# Side-chain recognition between a minibinder and FliS

The target was the flagellar secretion chaperone FliS from Thermodesulfobium.

Target sequence: MKEEKIVSYGSQVYKTNELETSPPWKIVIMSYEAIIKNLKIAKESIKNKDLFTKSKSISKAQMIIFTLISMLDQNQDKEIVGSLSSLYFYYVKELTLANAENSVERIDNIISLVKALKESWEEAFLKMGLLVK

Starting binder sequence: MSEFLEALIAAFEGQIEEIREIKEKRRESGDPDAEEVIARLEEAEEASREGLDLTKERAEEEARQ

The predicted pose of the binder on its target:
């Protein structure tokens, strides 16, 4: 269910055996990539004065973040999960402000933070032998 | 779980470093409206530090068992 939502925001919905071939951590990395992609579209849309595309792209990024929050809860320590969820909620709030203010700076800040998060996860998993380049 | 804890430690450490870099750049820019943006970044840094501390404590507990 959650994997289908992530895929539907970044690619077409795929309902066959597709979900069984992606580990949960890889889906998280793909989600970060989709967030960054949509935020870059939003920045370009502000420059082009295309406010509809800006709002749509920011909303898509926020929906992906909410999906990440919903993925955290089931088999994880709730205090630790709560801390990461608080960070994700911070991103959502900043993006709401960025949308209201047409703020490229707030969008850039969130892109930088999500990139850092993605890189930290990738580096950790490579060190543990879970990723192959 | 210990693989998840190690990754989460790295994630929170990376967040703290990136937030500090963004705050430093914003302060150096001389922009007069920096205070609100920096204050919100400090909220994110505090949340990340709390998460880091909790995750390290859990990882240390697992290592003792």
């Amino acid at each position: 269910m959650k994997e289908e939502k992530i895929v539907s925001y970044g690619s077409q919905v795929y309902k066959t055996n597709e979900l069984e071939t992606s580990p949960p951590w890889k889906i998280v990395i793909m989600s970060y990539e989709a967030i960054i992609k949509n935020l870059k579209i939003a920045k370009e849309s502000i420059k082009n004065k295309d406010l509809f595309t800006k709002s749509k792209s920011i909303s898509k990024a926020q929906m992906i973040i909410f999906t990440l929050i919903s993925m955290l809860d089931q088999n994880q320590d709730k205090e630790i999960v709560g801390s990461l969820s608080s960070l994700y909620f911070y991103y959502v709030k900043e993006l709401t402000l960025a949308n209201a203010e047409n703020s490229v700076e707030r969008i850039d800040n969130i892109i930088s933070l999500v990139k850092a998060l993605k890189e930290s996860w990738e580096e950790a998993f490579l060190k543990m032998g879970l990723l192959v380049k | 779980m210990s693989e998840f804890l190690e990754a989460l430690i790295a994630a929170f450490e990376g967040q703290i470093e990136e937030i500090r870099e963004i705050k430093e750049k914003r302060r150096e820019s001389g922009d007069p409206d920096a205070e609100e943006v920096i204050a919100r970044l400090e909220e994110a840094e505090e949340a990340s530090r709390e998460g880091l501390d909790l995750t390290k404590e859990r990882a240390e507990e697992e290592a003792r068992q």

All structures and binding effects described here were predicted by computation, and none was measured.

## Helix 1 and the target surface around Leu113

The first variant made the substitution Ile22Phe in helix 1 of the binder, where isoleucine lay against the target's Asn109 and Leu113. Carrying it, the binder was predicted to attach far less firmly than the starting design, which served as the reference. Phenylalanine kept both neighbours and reached the target's Ser112, but other contacts weakened, and the binder's Glu36 lost its salt bridge to the target's Arg106. The bulky ring may have propped this end of the interface apart.

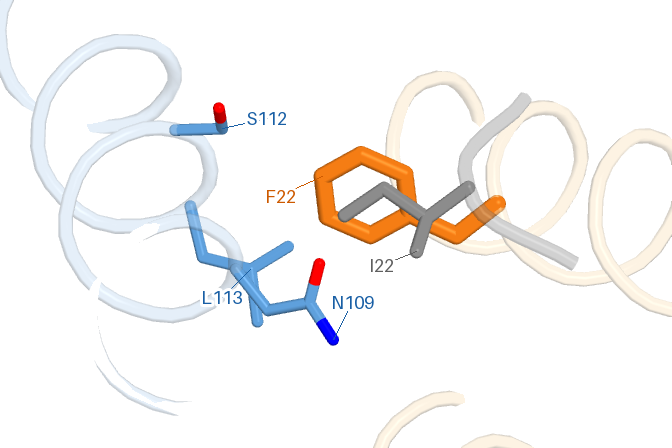
Ile22Phe beside the target's Asn109, Ser112 and Leu113, with the old side chain in gray, the new one in orange and target residues in blue. These views use one predicted model apiece and draw its polar contacts as dashes; the text counts only contacts that most of the models share.

Glu18Leu replaced a binder glutamate, one turn earlier, that rested on the target's Ser112, Leu113 and Ala116. Predicted affinity worsened sharply. The complex could not be modelled reliably, so no new contacts could be read. Although the site looked partly nonpolar, it may have suited a side chain with a hydrocarbon stem and a charged tip better than a wholly nonpolar one.

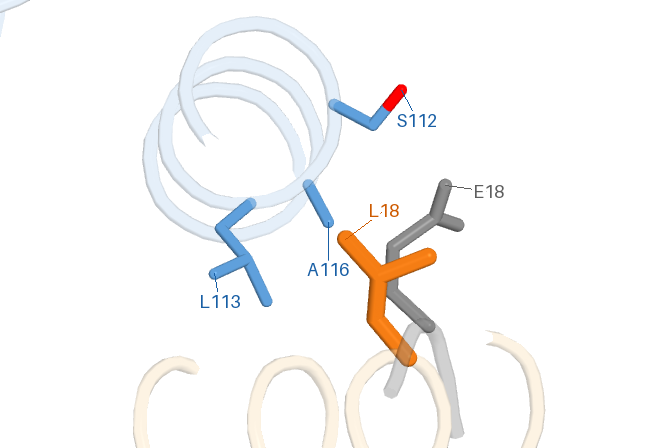
Glu18Leu with the target's Ser112, Leu113 and Ala116.

Ala11Leu/Phe12Gln/Gly14Thr altered the middle of helix 1. The binder's Ala11 touched the target's Trp121, Phe12 covered Ser83 and Leu84, and Gly14 just grazed Ala116 and Ser120. This binder was predicted to underperform the reference by a wide margin. Its placement on the target was uncertain. Crowding at positions 11 and 14 or loss of the aromatic ring could have been responsible, but the effects could not be separated.

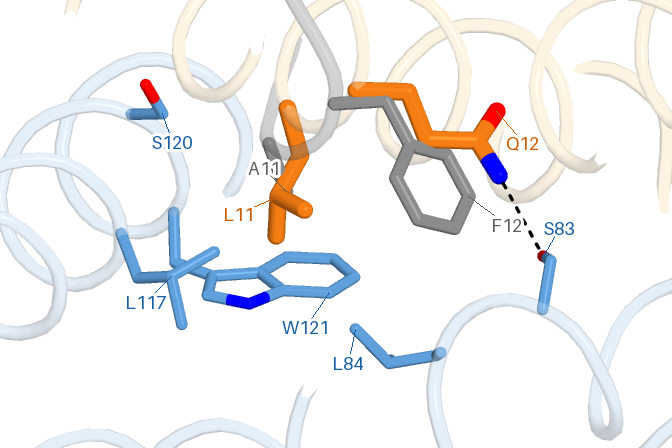
Ala11Leu and Phe12Gln with the target's Ser83, Leu84, Leu117, Ser120 and Trp121.

Glu18Ser shortened the binder side chain that spanned the target's Ser112, Leu113 and Ala116. The prediction placed it below the reference for binding. Serine made only faint contact with those residues, suggesting that glutamate's reach mattered. Taken with the leucine result, this implied that neither a short polar group nor a larger nonpolar one could stand in for it.

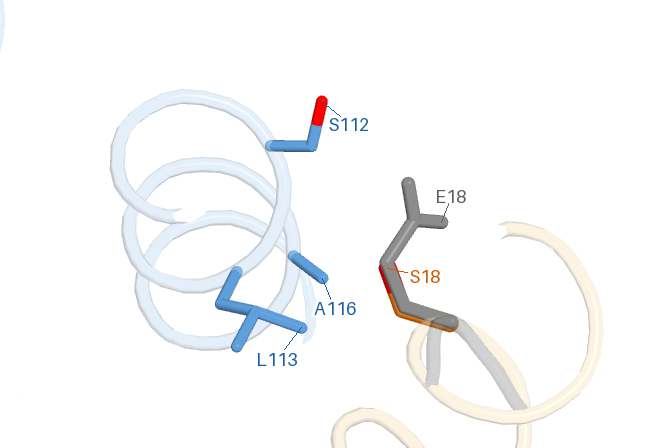
Glu18Ser with the target's Ser112, Leu113 and Ala116.

## Helix 2 and the flanks of helix 1

Glu18Lys/Arg40Lys/Leu54Gln combined a charge reversal over the target's Ser112, Leu113 and Ala116 with two substitutions in helix 2. There, the binder's Arg40 lay along the target's Leu97 and formed a salt bridge with Glu94, while Leu54 touched Glu79. Against the reference, the variant ranked lower for predicted binding. Lys18 retained the contacts of glutamate, and Gln54 hydrogen-bonded to the target's Ser83, but Lys40 lost the salt bridge and only skimmed the surface. That loss and the charge reversal were both plausible causes.

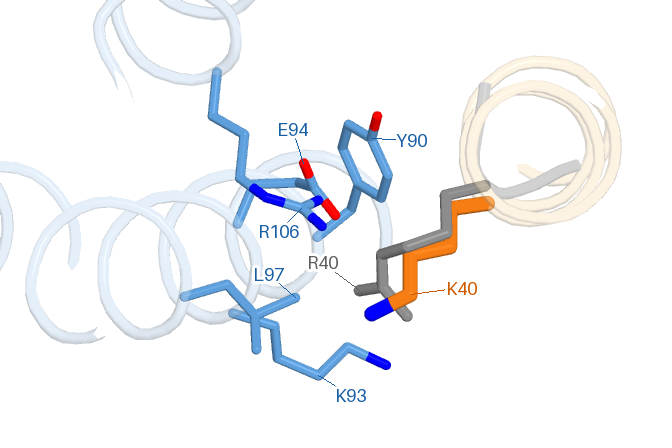
Arg40Lys with the target's Tyr90, Lys93, Glu94, Leu97 and Arg106.

Leu54Met placed a more flexible side chain where the binder's leucine met the target's Glu79. With it included, the binder was expected to track the reference closely in affinity. Methionine made the same contact, so one nonpolar side chain apparently served as well as another. Leucine was retained.

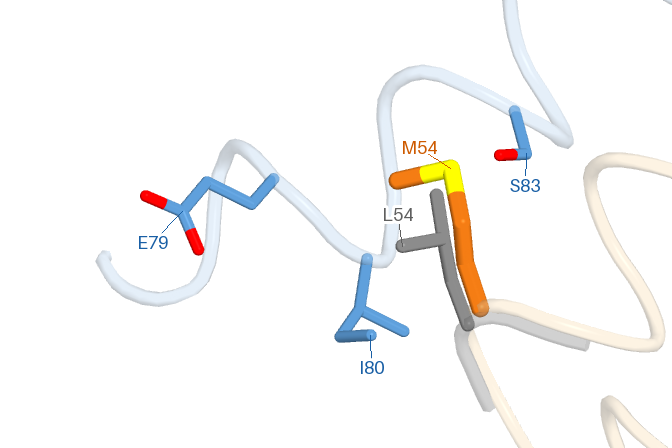
Leu54Met with the target's Glu79, Ile80 and Ser83.

In Glu6Arg/Gln15Phe/Asp33Ser, the binder's Glu6 had touched the target's Met128, and Asp33 had no steady partner. Gln15 had nestled among the target's Leu87, Leu113 and Leu117, hydrogen-bonding to Tyr91 and to the backbone of Leu113. Carrying these substitutions, the binder was predicted to hold the target much less firmly. No dependable bound arrangement emerged. Phenylalanine could make neither of glutamine's hydrogen bonds, so position 15 was the likeliest cause, although it was not tested alone.

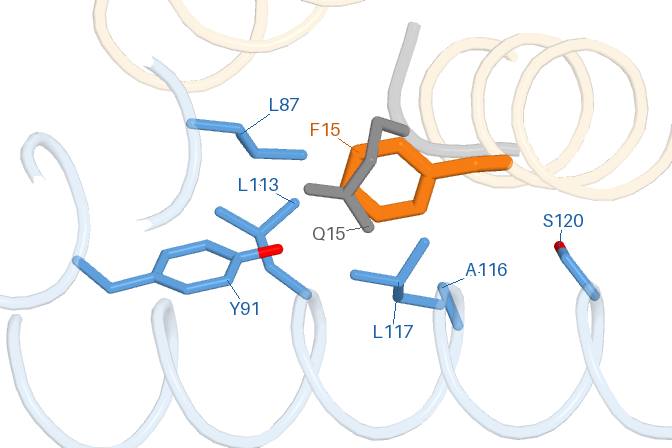
Gln15Phe with the target's Leu87, Tyr91, Leu113, Ala116, Leu117 and Ser120.

Met1Val/Phe12His/Ile22Ala changed the binder's free first residue, its ring over the target's Ser83 and Leu84, and its isoleucine against Asn109 and Leu113. Predicted affinity was maintained, and the reference stayed in place. His12 gave up Leu84 but hydrogen-bonded to Ser83, while Val1 and Ala22 had no lasting target contact. Gains and losses may have cancelled, but position 22 seemed to tolerate shrinking better than enlargement.

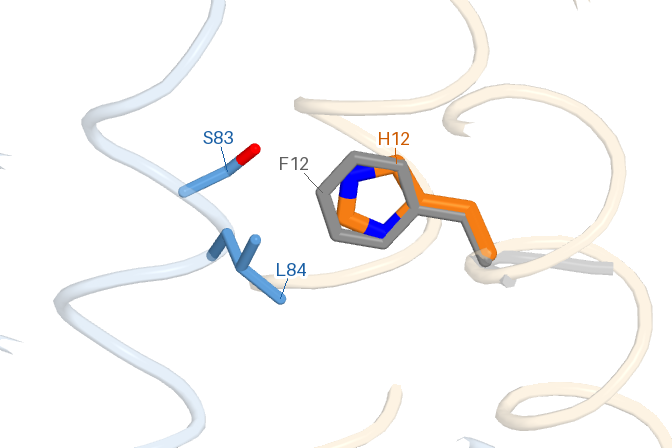
Phe12His with the target's Ser83 and Leu84.

Glu3Phe introduced a ring near the start of helix 1, where the binder's glutamate touched the target's Met128 and Leu130. The resulting binder matched the reference in predicted binding and was not carried forward. Phenylalanine settled against the target's Ala124, Phe125 and Met128, leaving Leu130. At this edge of the interface, exchanging one set of nonpolar neighbours for another apparently brought little.

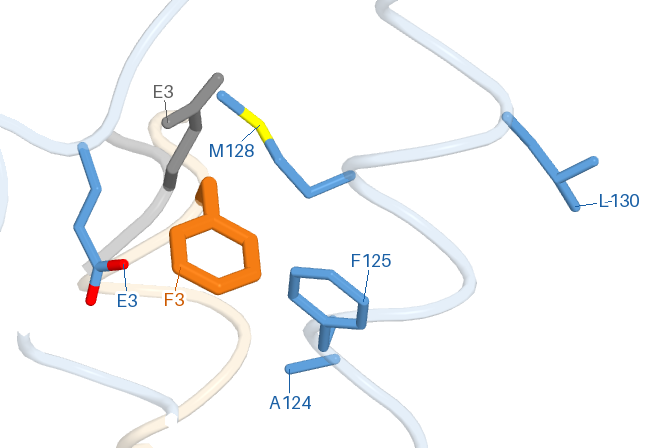
The binder's Glu3Phe with the target's Glu3, Ala124, Phe125, Met128 and Leu130.

## The target surfaces around Glu105 and Trp121

Arg26His replaced an arginine late in the binder's helix 1 that lay against the target's Glu105 and formed a salt bridge with it. The prediction placed this variant above the reference for binding, and it became the new reference. Histidine still rested on Glu105 and hydrogen-bonded to both Glu105 and Asn109, while the binder's Glu43 gained contact with the target's Tyr90. A compact ring with hydrogen-bonding groups may have fitted better than a long, mobile side chain whose salt bridge competed with water.

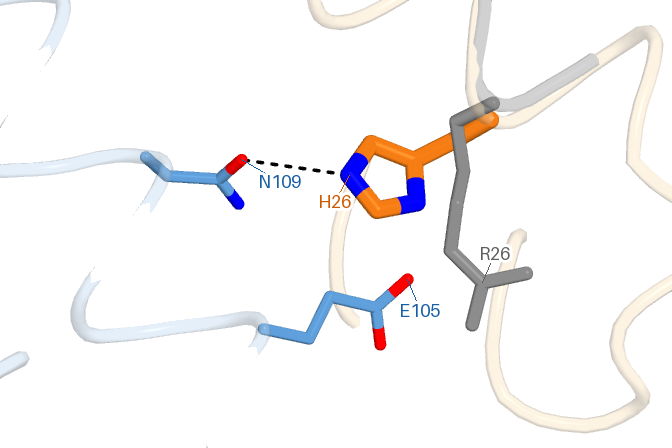
Arg26His with the target's Glu105 and Asn109.

Glu3Ile/Val37Glu/Arg40Ile was built on that design. The binder's Glu3 touched the target's Met128, Val37 brushed Arg106 and Asn109, and Arg40 paired with Glu94 beside Leu97. Compared with the reference, the variant ranked far lower for predicted binding. Ile3 added nonpolar contacts, but Ile40 could not form the salt bridge. Glu37, despite hydrogen-bonding to the target's Asn109, brought negative charge close to Glu94 and Glu105. The hydrogen bonds of the binder's His26 also disappeared, as did a salt bridge from its Glu43 to the target's Lys93. Repulsion at this acidic patch was a likely contributor, though no substitution was isolated.

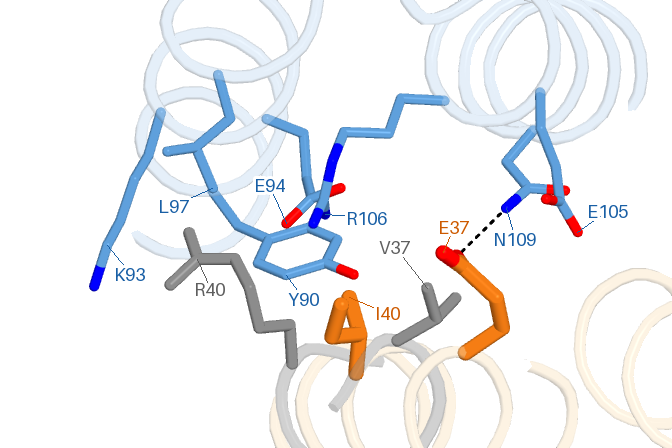
Arg40Ile and Val37Glu with the target's Tyr90, Lys93, Glu94, Leu97, Glu105, Arg106 and Asn109.

Ala10Leu/Ala11Val/His26Trp enlarged three side chains of helix 1. The binder's Ala10 made a backbone hydrogen bond to the target's Ser120, Ala11 only lightly met Leu117, Ser120 and Trp121, and His26 bonded to Glu105 and Asn109. With these substitutions, the binder was expected to outbind the reference, and all three were carried forward. Leu10 kept the backbone bond and reached the target's Glu123 and Ala124, while Val11 fitted against Ser120 and Trp121. Trp26 lay on Glu105 and kept the bond to Asn109. Fuller filling of the space along the helix probably helped, but the credit belonged to the set.

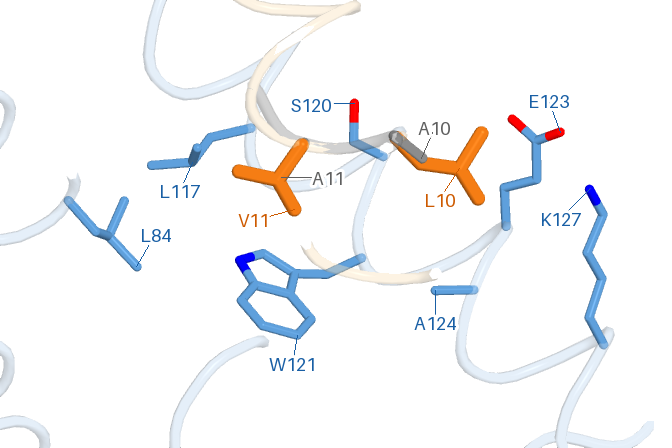
Ala10Leu and Ala11Val with the target's Leu84, Leu117, Ser120, Trp121, Glu123, Ala124 and Lys127.

## The target helix from Ile80 to Glu94

Gln15His/Ile19Ala/Arg40Ser altered the binder glutamine bonded to the target's Tyr91 and Leu113 backbone, the isoleucine resting on Leu113, and the arginine paired with Glu94. The binder carrying them was predicted to attach far less firmly. His15 still bonded to Tyr91 but not to the Leu113 backbone, and Ala19 scarcely reached Leu113. Ser40 exchanged the salt bridge for hydrogen bonds to Tyr90 and Glu94. A weakened hold around the target's Leu113 offered one explanation.

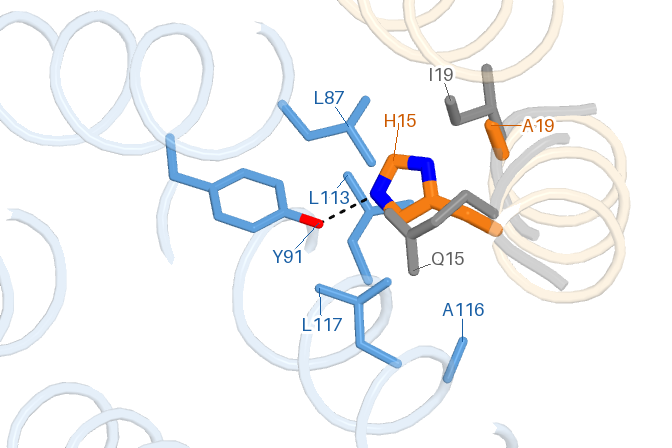
Gln15His and Ile19Ala with the target's Leu87, Tyr91, Leu113, Ala116 and Leu117.

Met1Ser/Phe12Tyr/Arg40Ser changed the binder's unengaged first residue, the ring on the target's Ser83 and Leu84, and again the partner of Glu94. Predicted affinity held about level, leaving the reference unchanged. Tyr12 added contact with the target's Leu87 and hydrogen bonds to the backbone of Ile80 and Leu84, while Ser40 bonded to Glu94. Tyrosine may have offset the missing salt bridge, or the bridge may have mattered little. Tolerance of Ser40 here pointed toward positions 15 and 19 as the source of the preceding loss.

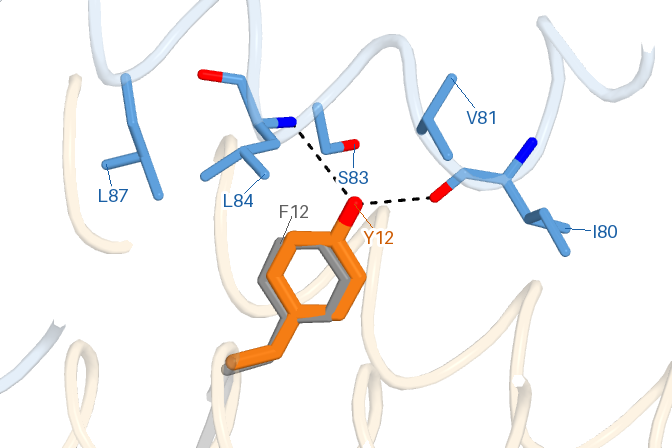
Phe12Tyr with the target's Ile80, Val81, Ser83, Leu84 and Leu87.

Leu5Phe enlarged a binder side chain that only grazed the target's Ile80. This binder was predicted to bind about as well as the reference and was not adopted. The ring made equally slight contact, suggesting that the position lay too far to the side for extra bulk to count.

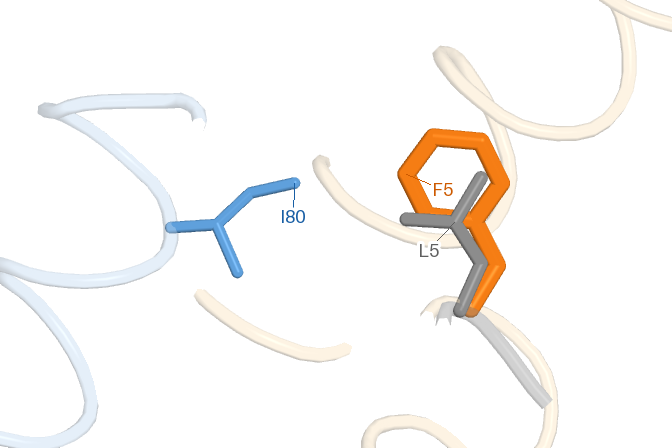
Leu5Phe with the target's Ile80.

Leu54Ile moved the branch point of the binder side chain beside the target's Glu79. The prediction placed it level with the reference for binding, so leucine stayed. Isoleucine kept the contact, and the binder's Arg58 gained a salt bridge to Glu79 without evident benefit. As with methionine, the exact nonpolar shape seemed unimportant.

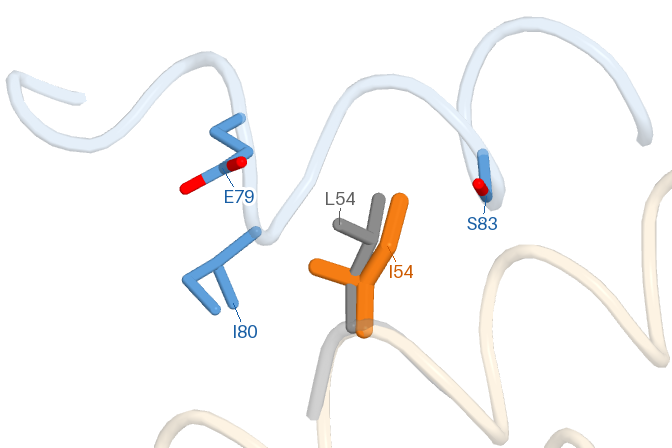
Leu54Ile with the target's Glu79, Ile80 and Ser83.

## What the predictions favored against FliS

The best design differed from the start by Ala10Leu/Ala11Val/Arg26Trp. It was predicted to bind far better than the starting design, and its interface was modelled with confidence.

Final binder sequence: MSEFLEALILVFEGQIEEIREIKEKWRESGDPDAEEVIARLEEAEEASREGLDLTKERAEEEARQ

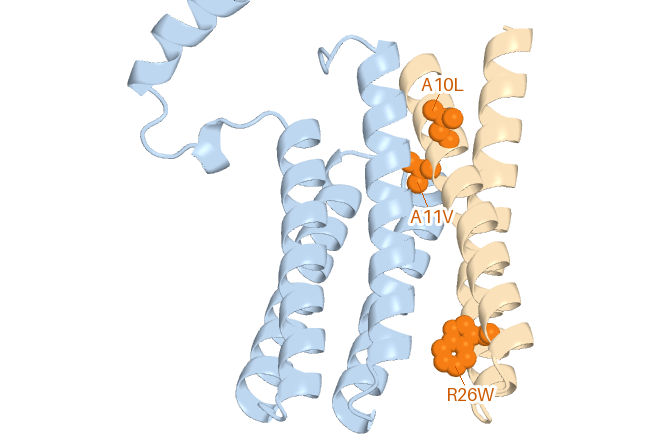
The whole final complex, with the target in pale blue, the binder in pale orange and the side chains that differ from the start as orange spheres.

The predictions favored a binder whose helix 1 combined a nonpolar face with well-placed polar groups. Its Phe4, Ala7, Leu8 and Val11 gathered around the target's Trp121, and Leu10 extended the contact to Glu123 and Ala124. At the centre, the binder's Gln15 bonded to the target's Tyr91 and Leu113 backbone, with Glu18, Ile19 and Ile22 covering Leu113. Position 26 favored a ring able to lie on the target's Glu105 and hydrogen-bond to Asn109. Position 12 accepted phenylalanine or, alongside other substitutions, histidine or tyrosine.

Helix 2 supplied salt bridges from the binder's Glu36, Arg40, Glu43 and Arg58 to the target's Arg106, Glu94, Lys93 and Asp77, respectively, although Arg40 was dispensable in one combination. The substitutions tried alone at binder positions 3, 5 and 54 made little predicted difference. The predictions argued most directly against a bulky ring at position 22 and against replacing Glu18. With less certainty, because the substitutions came in groups, they also disfavored replacing Gln15, trimming Ile19 and placing negative charge near the target's Glu94 and Glu105.